# Swapping residues in a nanobody against a DUF4180 protein

The target was a DUF4180 domain-containing protein from Mesorhizobium.

Target sequence: MNTLHDMHGHRVLEWQADGNRAPRVLDLIGDTSGYDVDWVMISVSALPQDFFQLKTGVAGEWAQKCVNYGVKLAIIGDVSEPASRSTAFADFAREANRGEQLWFLADKPALAERLARRPAAGTAH

Starting nanobody, numbered sequentially along the chain: QVQLVESGGGLVQAGGSLRLSCAASGSILEKYNMGWYRQAPGKQRELVAAISKRGIIDYADSVKGRFTLSRDNAKNTVYLQMNSLKPEDTAVYYCNVLTPRSYWGQGTQVTVSS

Predicted structure:
């Protein structure tokens, strides 16, 4: 069940995976229809298990498809354990956090705080 | 507002083909990310094919290899060619933009008999 938030003028869709099927990035992208969103946030626990193994290509697919469809993605939750097991994932997450498209953040307040430092991307429609 | 009208649905036997059309108002197809969705009775609407405004096309796994999305900017129309149709493809099919907000049309019914 998806929830729309306003975080300092940014429209953020909280995306919930359908528990009856494996989460897929195209489903997340498709659920943005009708919301006029700036960002989508997803819980770490809703990601597919192989997301954290970069060699599977899953994280790359999520990042690239979100860019292709103009979706900015915030992954919410603790990634310290997968980062401790994989230097590649730790590097990926650190580099993503330096950009403007994909963020790994501890919680919703962290996302709101980071968005507060940015001008809202769009005007109201 | 973006206005989109779906057409081309019908009744077809399993293994058959249909071509859906999504006609847009004005010359808008390259301005928006667009998608084809379907909704079977009692189920949620799901995205089955999408095209980014730059022309990158993606498909849901359930239709990959069978459905082909194309765009004709001169006719201001997006198409969904549906081949090797299965009874589980039975649904009302809709097209829409991902942003900005648009209203859902009436859709076009596709019924695949076994």
């Amino acid at each position: 069940m998806n929830t729309l938030h306003d975080m300092h003028g940014h429209r953020v869709l909280e995306w919930q995976a359908d528990g009856n099927r494996a989460p897929r990035v195209l489903d997340l992208i498709g659920d943005t229809s009708g919301y006029d969103v700036d960002w989508v946030m997803i819980s770490v626990s809703a990601l597919p298990q192989d997301f954290f193994q970069l060699k599977t290509g899953v994280a790359g697919e999520w990042a690239q498809k979100c860019v292709n469809y103009g979706v900015k993605l915030a992954i919410i939750g603790d990634v310290s354990e997968p980062a401790s097991r994989s230097t590649a994932f730790a590097d990926f997450a650190r580099e993503a956090n330096r950009g403007e498209q994909l963020w790994f953040l501890a919680d919703k307040p962290a996302l709101a705080e980071r968005l507060a430092r940015r001008p809202a991307a769009g005007t109201a429609h | 507002q973006v206005q989109l009208v779906e057409s081309g649905g019908g009744l077809v036997q399993a293994g058959g083909s249909l071509r859906l059309s999504c006609a847009a108002s004005g010359s808008i197809l390259e301005k928006y990310n667009m998608g084809w969705y379907r909704q079977a009775p009692g189920k949620q609407r799901e995205l089955v094919a999408a095209i980014s405004k730059r022309g990158i096309i993606d498909y849901a796994d359930s239709v990959k290899g069978r459905f082909t999305l194309s765009r004709d900017n001169a006719k201001n129309t997006v198409y969904l060619q549906m081949n090797s149709l299965k009874p589980e493809d039975t649904a009302v099919y809709y097209c829409n933009v991902l942003t900005p907000r648009s209203y859902w049309g009436q859709g076009t019914q596709v019924t695949v008999s076994s």

All structures and effects on binding described here were computed, so they are best read as plausible guesses and not as measurements.

## CDR2 beside target K65 and Y69

Round 1 made the swap D58T in the binder's CDR2. The original aspartate lay against target K65 and Y69, forming a salt bridge with the lysine and a hydrogen bond with the tyrosine. The predicted effect on the binder's hold on the target: much looser. The variant could not be placed on the target with confidence. Threonine is uncharged and branches close to the backbone, so it probably could not replace the carboxylate. The starting design remained the running best.

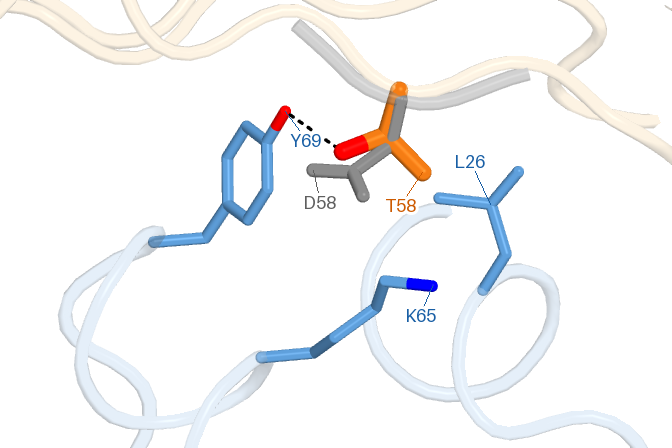
D58T beside target L26, K65 and Y69, with the old side chain in gray, the new one in orange and target residues in blue. Throughout, dashed lines are the polar contacts of just the one model drawn; the text follows the consensus of the predictions, so the two can differ.

In round 2, the binder was altered by D58E and, in CDR3, L98W. D58 had paired with target K65 and Y69, while L98 had rested on target I29 and Y69. The predicted grip was thereby loosened, and neither swap was kept. E58 preserved the salt bridge and touched target L26, but lost the hydrogen bond to Y69. W98 spread onto target G30 and S33, and binder P100 reached target Y35 and D36. Meanwhile, framework residues Y37 and L47 lost their packing against target G30, and binder D61 lost its salt bridge to target R24. The bulky indole may have pushed the framework away, though the longer acid could also have been responsible.

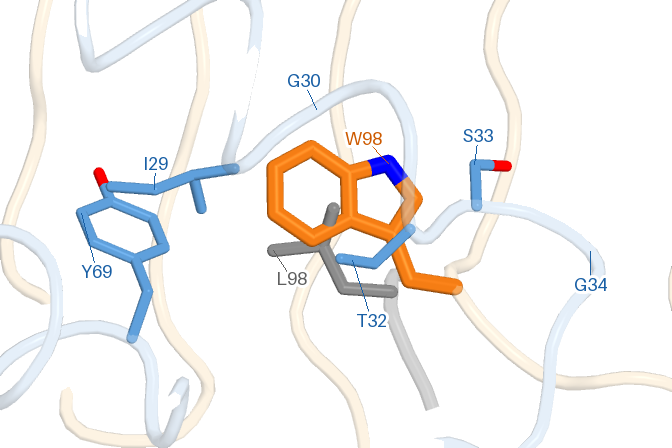
L98W among target I29, G30, T32, S33, G34 and Y69.

Round 3 combined I56L and D58Y in CDR2. I56 had touched target N68 and made a backbone hydrogen bond to Y69, close to where D58 met target K65. Relative to the running best, the pair made the modelled interaction much weaker. No reliable binding arrangement emerged, and both swaps were dropped. Replacing a small acid with a large neutral ring was the more drastic change, but this round did not separate the two.

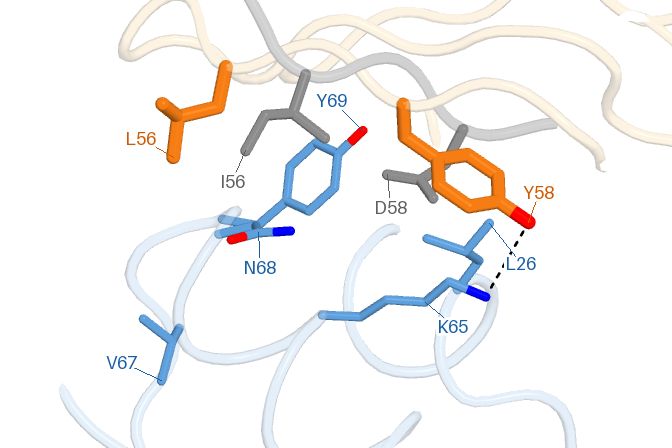
D58Y and I56L with target L26, K65, V67, N68 and Y69.

Round 4 paired D58K, at the position facing target K65, with V97Y in CDR3, where the valine's backbone had hydrogen-bonded to target S33. The expected effect on the binder's hold: far looser. The binder had no dependable placement, and the pair was discarded. A lysine at 58 would bring positive charge up against target K65, plausibly turning attraction into repulsion, although the added bulk at 97 may have contributed.

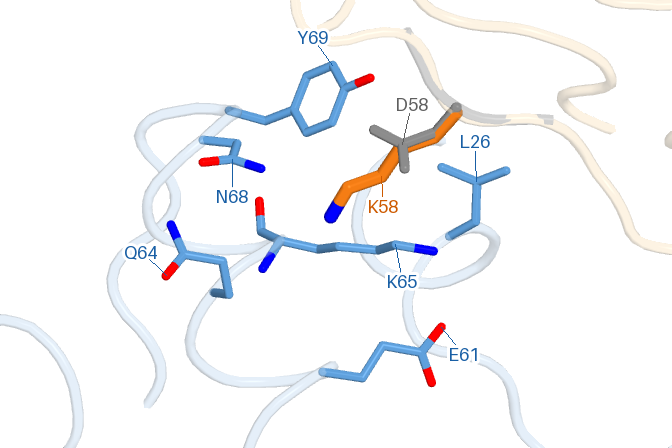
D58K, laid onto the earlier design's pose, near target L26, E61, Q64, K65, N68 and Y69.

## The surface around target I29, S33 and Y69

In round 5, the binder was altered by L98I alone, at the CDR3 leucine that lay against target I29 and Y69. Its computed grip stayed about as it was, so the running best did not change. I98 kept both partners, and its backbone gained hydrogen bonds to target T32 and S33, with no evident benefit. This hydrophobic patch seemed to accept either isomer.

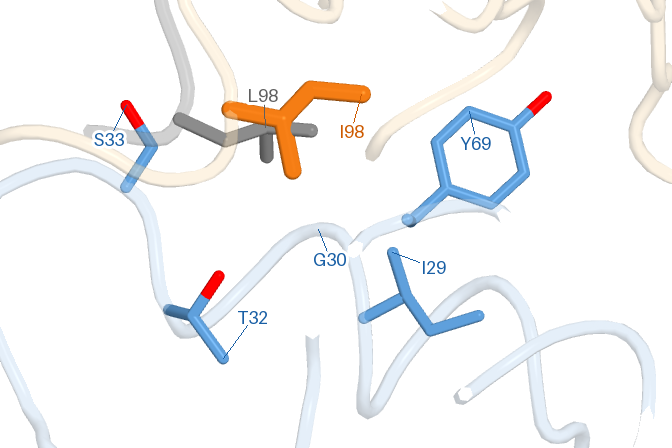
L98I beside target I29, G30, T32, S33 and Y69.

Round 6 introduced N96H and R101K in CDR3. N96 had only grazed target S33, and R101 had leaned on target G34. Relative to the running best, these swaps made the predicted interaction far weaker and were set aside. The complex was too uncertain for new contacts to be read. The modest original contacts did not explain so large a loss, and neither swap could be singled out.

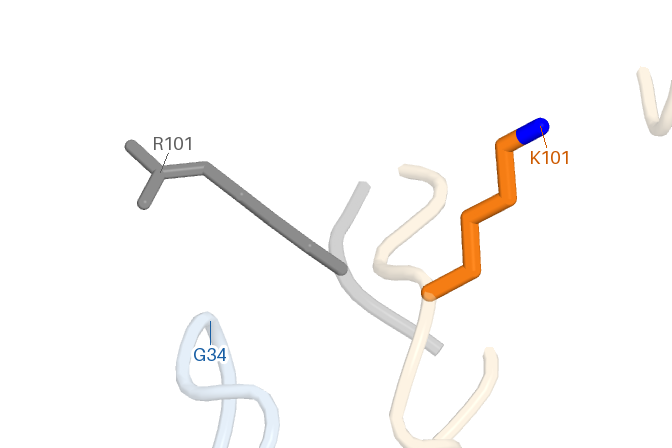
R101K next to target G34.

Round 7 brought A50P and S52K into CDR2. Both original residues had nestled against target Y69, and A50 had also hydrogen-bonded to it through the backbone. The predicted hold became much looser, and the swaps were not retained. The binder sat differently on the target: P50 had no consistent partner, and K52 hydrogen-bonded to the backbone of target V37 and G70. Proline lacks a backbone NH and lysine needs far more room than serine, so either could have disrupted the fit around Y69.

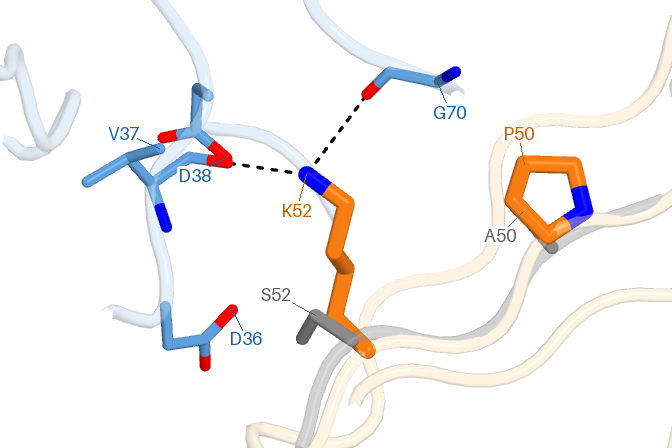
S52K and A50P, with the old binder laid onto the new pose, near target D36, V37, D38 and G70.

## CDR3 along the target loop from S33 to V37

In round 8, the binder was altered by L98I and P100K, both in CDR3. L98 had contacted target I29 and Y69, whereas P100 had made no lasting contact. The predicted grip was thereby greatly tightened, and this variant became the running best.

I98 kept the leucine's partners, while the backbone of K100 hydrogen-bonded to that of target G34 and Y35. Binder T99 gained backbone hydrogen bonds to target T32 and V37, and framework Y37 gained a hydrogen bond to target S33. Binder D61 and R101 gave up their respective salt bridge to target R24 and packing against G34. Since L98I alone had changed little, the gain pointed to P100K, possibly helped by I98. Removing proline frees an NH and relaxes the chain, which probably let CDR3 line up with the target loop.

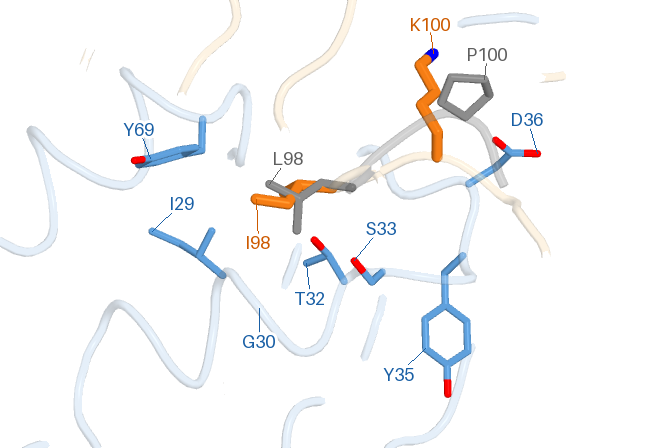
L98I and P100K with target I29, G30, T32, S33, Y35, D36 and Y69.

Round 9 made the neighboring swap T99A. The threonine had pressed against target T32, with its backbone bonded to target T32 and V37. Relative to the running best, alanine made the computed interaction stronger, and it was carried forward. A99 retained those hydrogen bonds and added a backbone-to-backbone bond with T32, although backbone bonds from binder I56 to target Y69 and from binder R101 to target Y35 disappeared. A smaller, unbranched side chain may have let the two main chains settle closer together here.

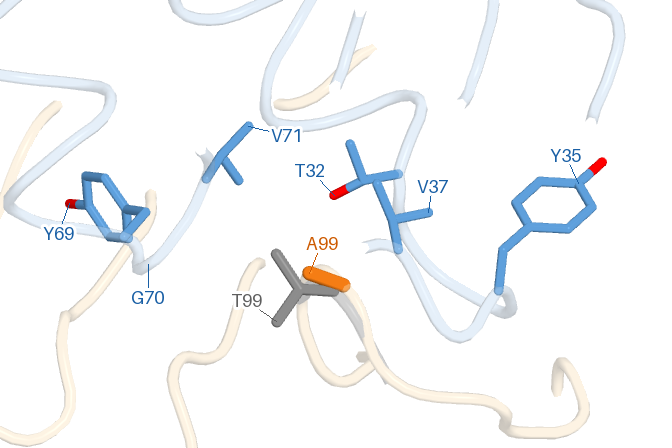
T99A among target T32, Y35, V37, Y69, G70 and V71.

Round 10 combined I98V and A99Q. I98 had spanned target I29 and Y69, and A99 had paired with the backbone of target T32 and V37. The modelled effect on the binder's hold: much looser. V98 reached only I29. Q99 lay against target T32, V37 and V71 and hydrogen-bonded to V37, D38 and G70, while binder K100 gained a salt bridge to target D36. However, hydrogen bonds from binder Y37 to target S33 and from binder R101 to target D36 were lost, as was the backbone-to-backbone pairing at 99. The new side-chain contacts apparently could not make up for poorer backbone pairing, the lost reach to Y69, or both. I98 and A99 stayed.

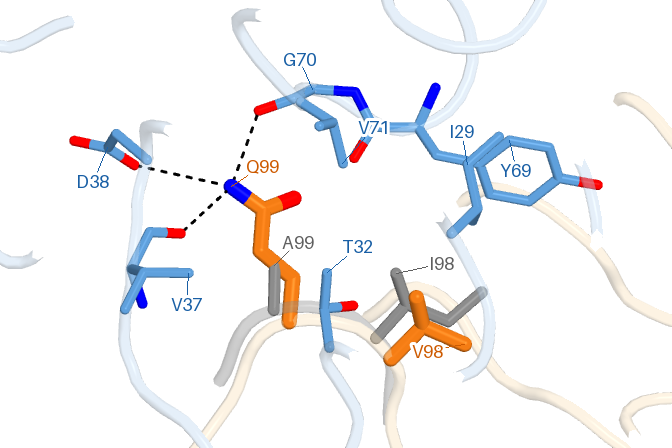
A99Q and I98V with target I29, T32, V37, D38, Y69, G70 and V71.

## The flanks near target N68 and D36

In round 11, the binder was altered by I57M, at a CDR2 residue that only brushed target Y69. Its expected grip was left essentially as it was, and I57 was retained. Methionine made the same glancing contact, suggesting that this side chain had little part in the interface.

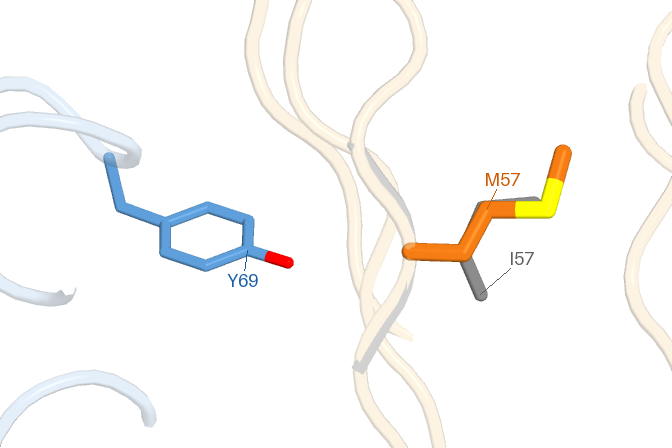
I57M near target Y69.

Round 12 tried K100R in CDR3, where the lysine's backbone had bonded to that of target G34 and Y35. Relative to the running best, the swap made the predicted interaction neither clearly stronger nor weaker, so K100 stayed. Arginine formed the same bonds, as would be expected if this position worked mainly through its main chain.

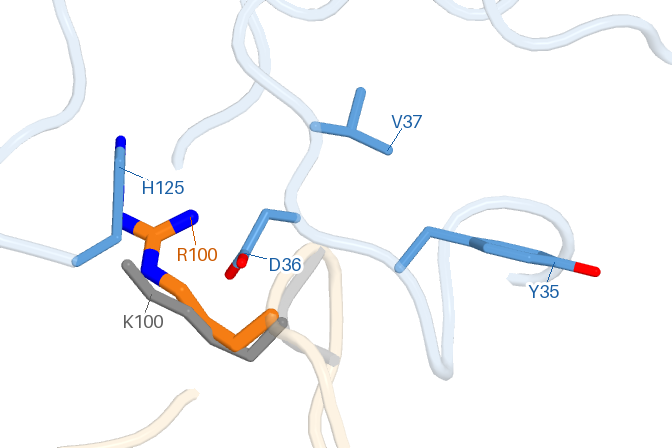
K100R with target Y35, D36, V37 and H125.

Round 13 placed A50Y and S52D in CDR2, replacing the small residues that sat against target Y69. The computed effect on the hold: far looser. Y50 still touched Y69 and reached target L26, hydrogen-bonding to its backbone, but the backbone bond from position 50 to Y69 was gone. D52 stayed against Y69, and binder D61 regained its salt bridge to target R24. The large ring may have crowded the site, or the new carboxylate may have been partly buried without a charged partner. Neither swap was kept.

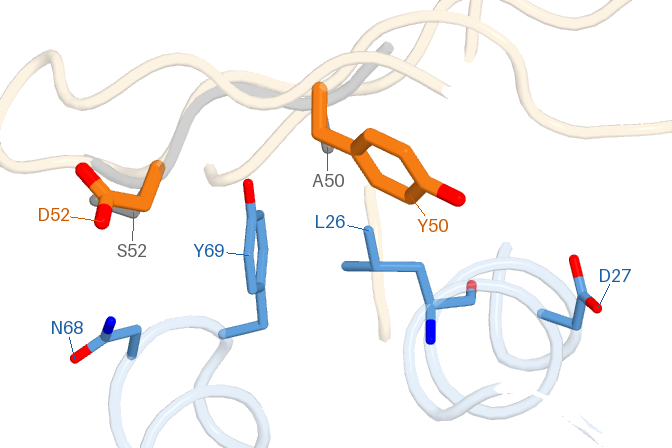
A50Y and S52D beside target L26, D27, N68 and Y69.

In round 14, the binder was altered by I56L alone, where the CDR2 isoleucine touched target N68. Its modelled grip remained about the same, and the swap was not adopted. Leucine rested on N68 just as isoleucine had. This tolerance suggested that D58Y had caused the loss in round 3, although CDR3 had changed since then.

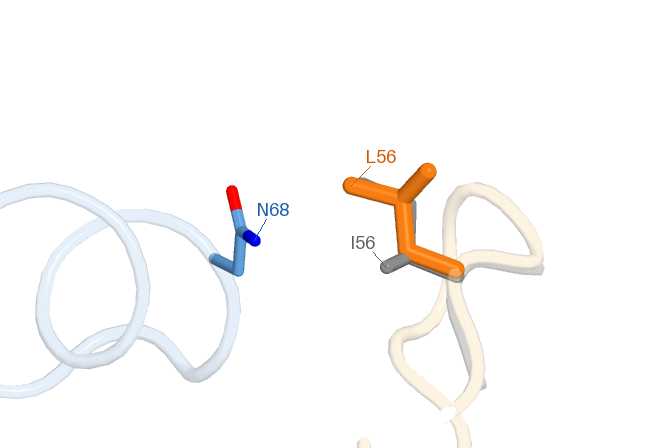
I56L next to target N68.

Round 15 tested S52I, at the CDR2 serine lying against target Y69. Relative to the running best, the swap made the predicted interaction much weaker and was rejected. No trustworthy complex was obtained. Isoleucine is bulkier, branches near the backbone and has no side-chain hydrogen-bonding group, so it probably fitted poorly in both shape and polarity.

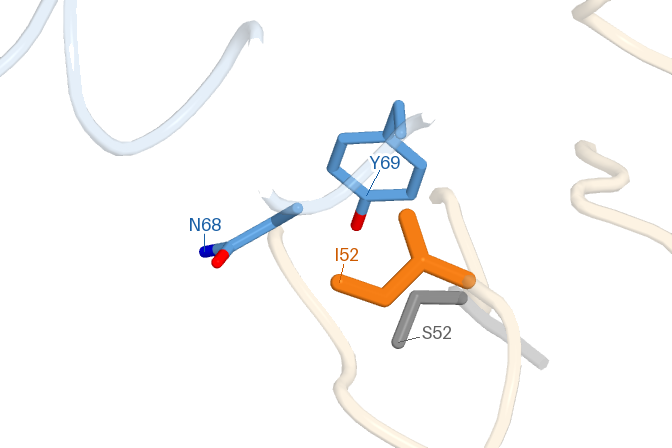
S52I, laid onto the earlier design's pose, beside target N68 and Y69.

Round 16 made the swap S52N at the same serine, whose only partner had been target Y69. The predicted effect on the binder's hold: tighter. N52 kept that contact, added packing against target N68 and hydrogen-bonded to its backbone. A neutral amide reaches farther than a serine hydroxyl, and it probably supplied a donor to an available carbonyl near the end of the target helix. This variant became the running best.

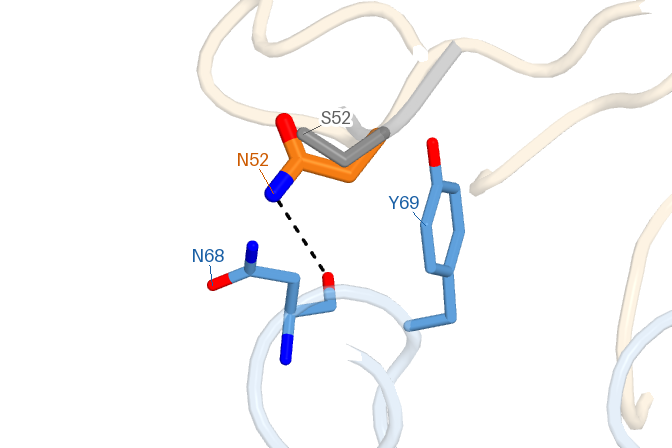
S52N beside target N68 and Y69.

In round 17, the binder was altered by N52S and K100E. N52 had engaged target N68 and Y69, and K100 had paired with the backbone of target G34 and Y35. The predicted grip was thereby loosened, and the running best stood. S52 touched only Y69. E100 kept its backbone bonds but put negative charge near target D36, while binder A99 and R101 lost backbone hydrogen bonds to target V37 and D36, respectively. Undoing the previous round's gain could have explained the loss by itself, so any added cost from charge repulsion remained uncertain.

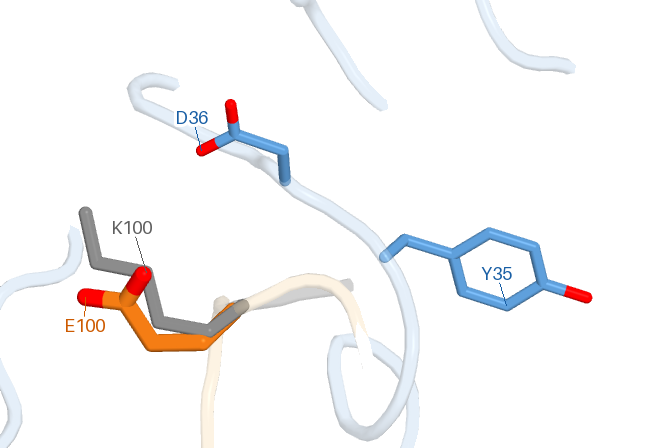
K100E near target Y35 and D36.

## The whole interface

The best design overall came from round 16 and carried S52N, L98I, T99A and P100K. It was predicted to bind far better than the starting nanobody, with a confidently modelled interface.

Final sequence: QVQLVESGGGLVQAGGSLRLSCAASGSILEKYNMGWYRQAPGKQRELVAAINKRGIIDYADSVKGRFTLSRDNAKNTVYLQMNSLKPEDTAVYYCNVIAKRSYWGQGTQVTVSS

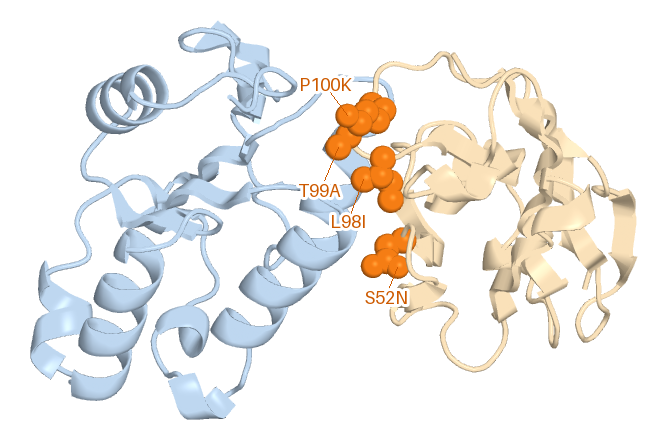
The whole final complex, with the target in pale blue, the binder in pale orange and side chains that differ from the start as orange spheres.

The predictions favored a binder that surrounded target Y69 with compact side chains: N33, a small alanine at 50, a neutral hydrogen-bonding asparagine at 52, and isoleucine or leucine at 98. Aspartate at binder position 58 linked Y69 to target K65, and every variant that replaced it fared worse. The binder's framework residues Y37, L47 and W104, which were never varied, covered target L26, G30 and S33.

Along the target loop, the predictions favored main-chain pairing with CDR3, supported by a small residue at 99 and lysine or arginine in place of proline at 100. Binder R101 added a salt bridge to target D36. Conservative swaps at binder positions 56 and 57 made little difference.

The clearest things to avoid were threonine at 58 and isoleucine at 52. Paired swaps also cast doubt on proline or tyrosine at 50, a charge at 52, tryptophan or valine at 98, glutamine at 99, an acid at 100, and N96H with R101K. In these models, extra side-chain contacts did not pay when they came at the cost of the fit around target Y69 or the backbone pairing along the target loop.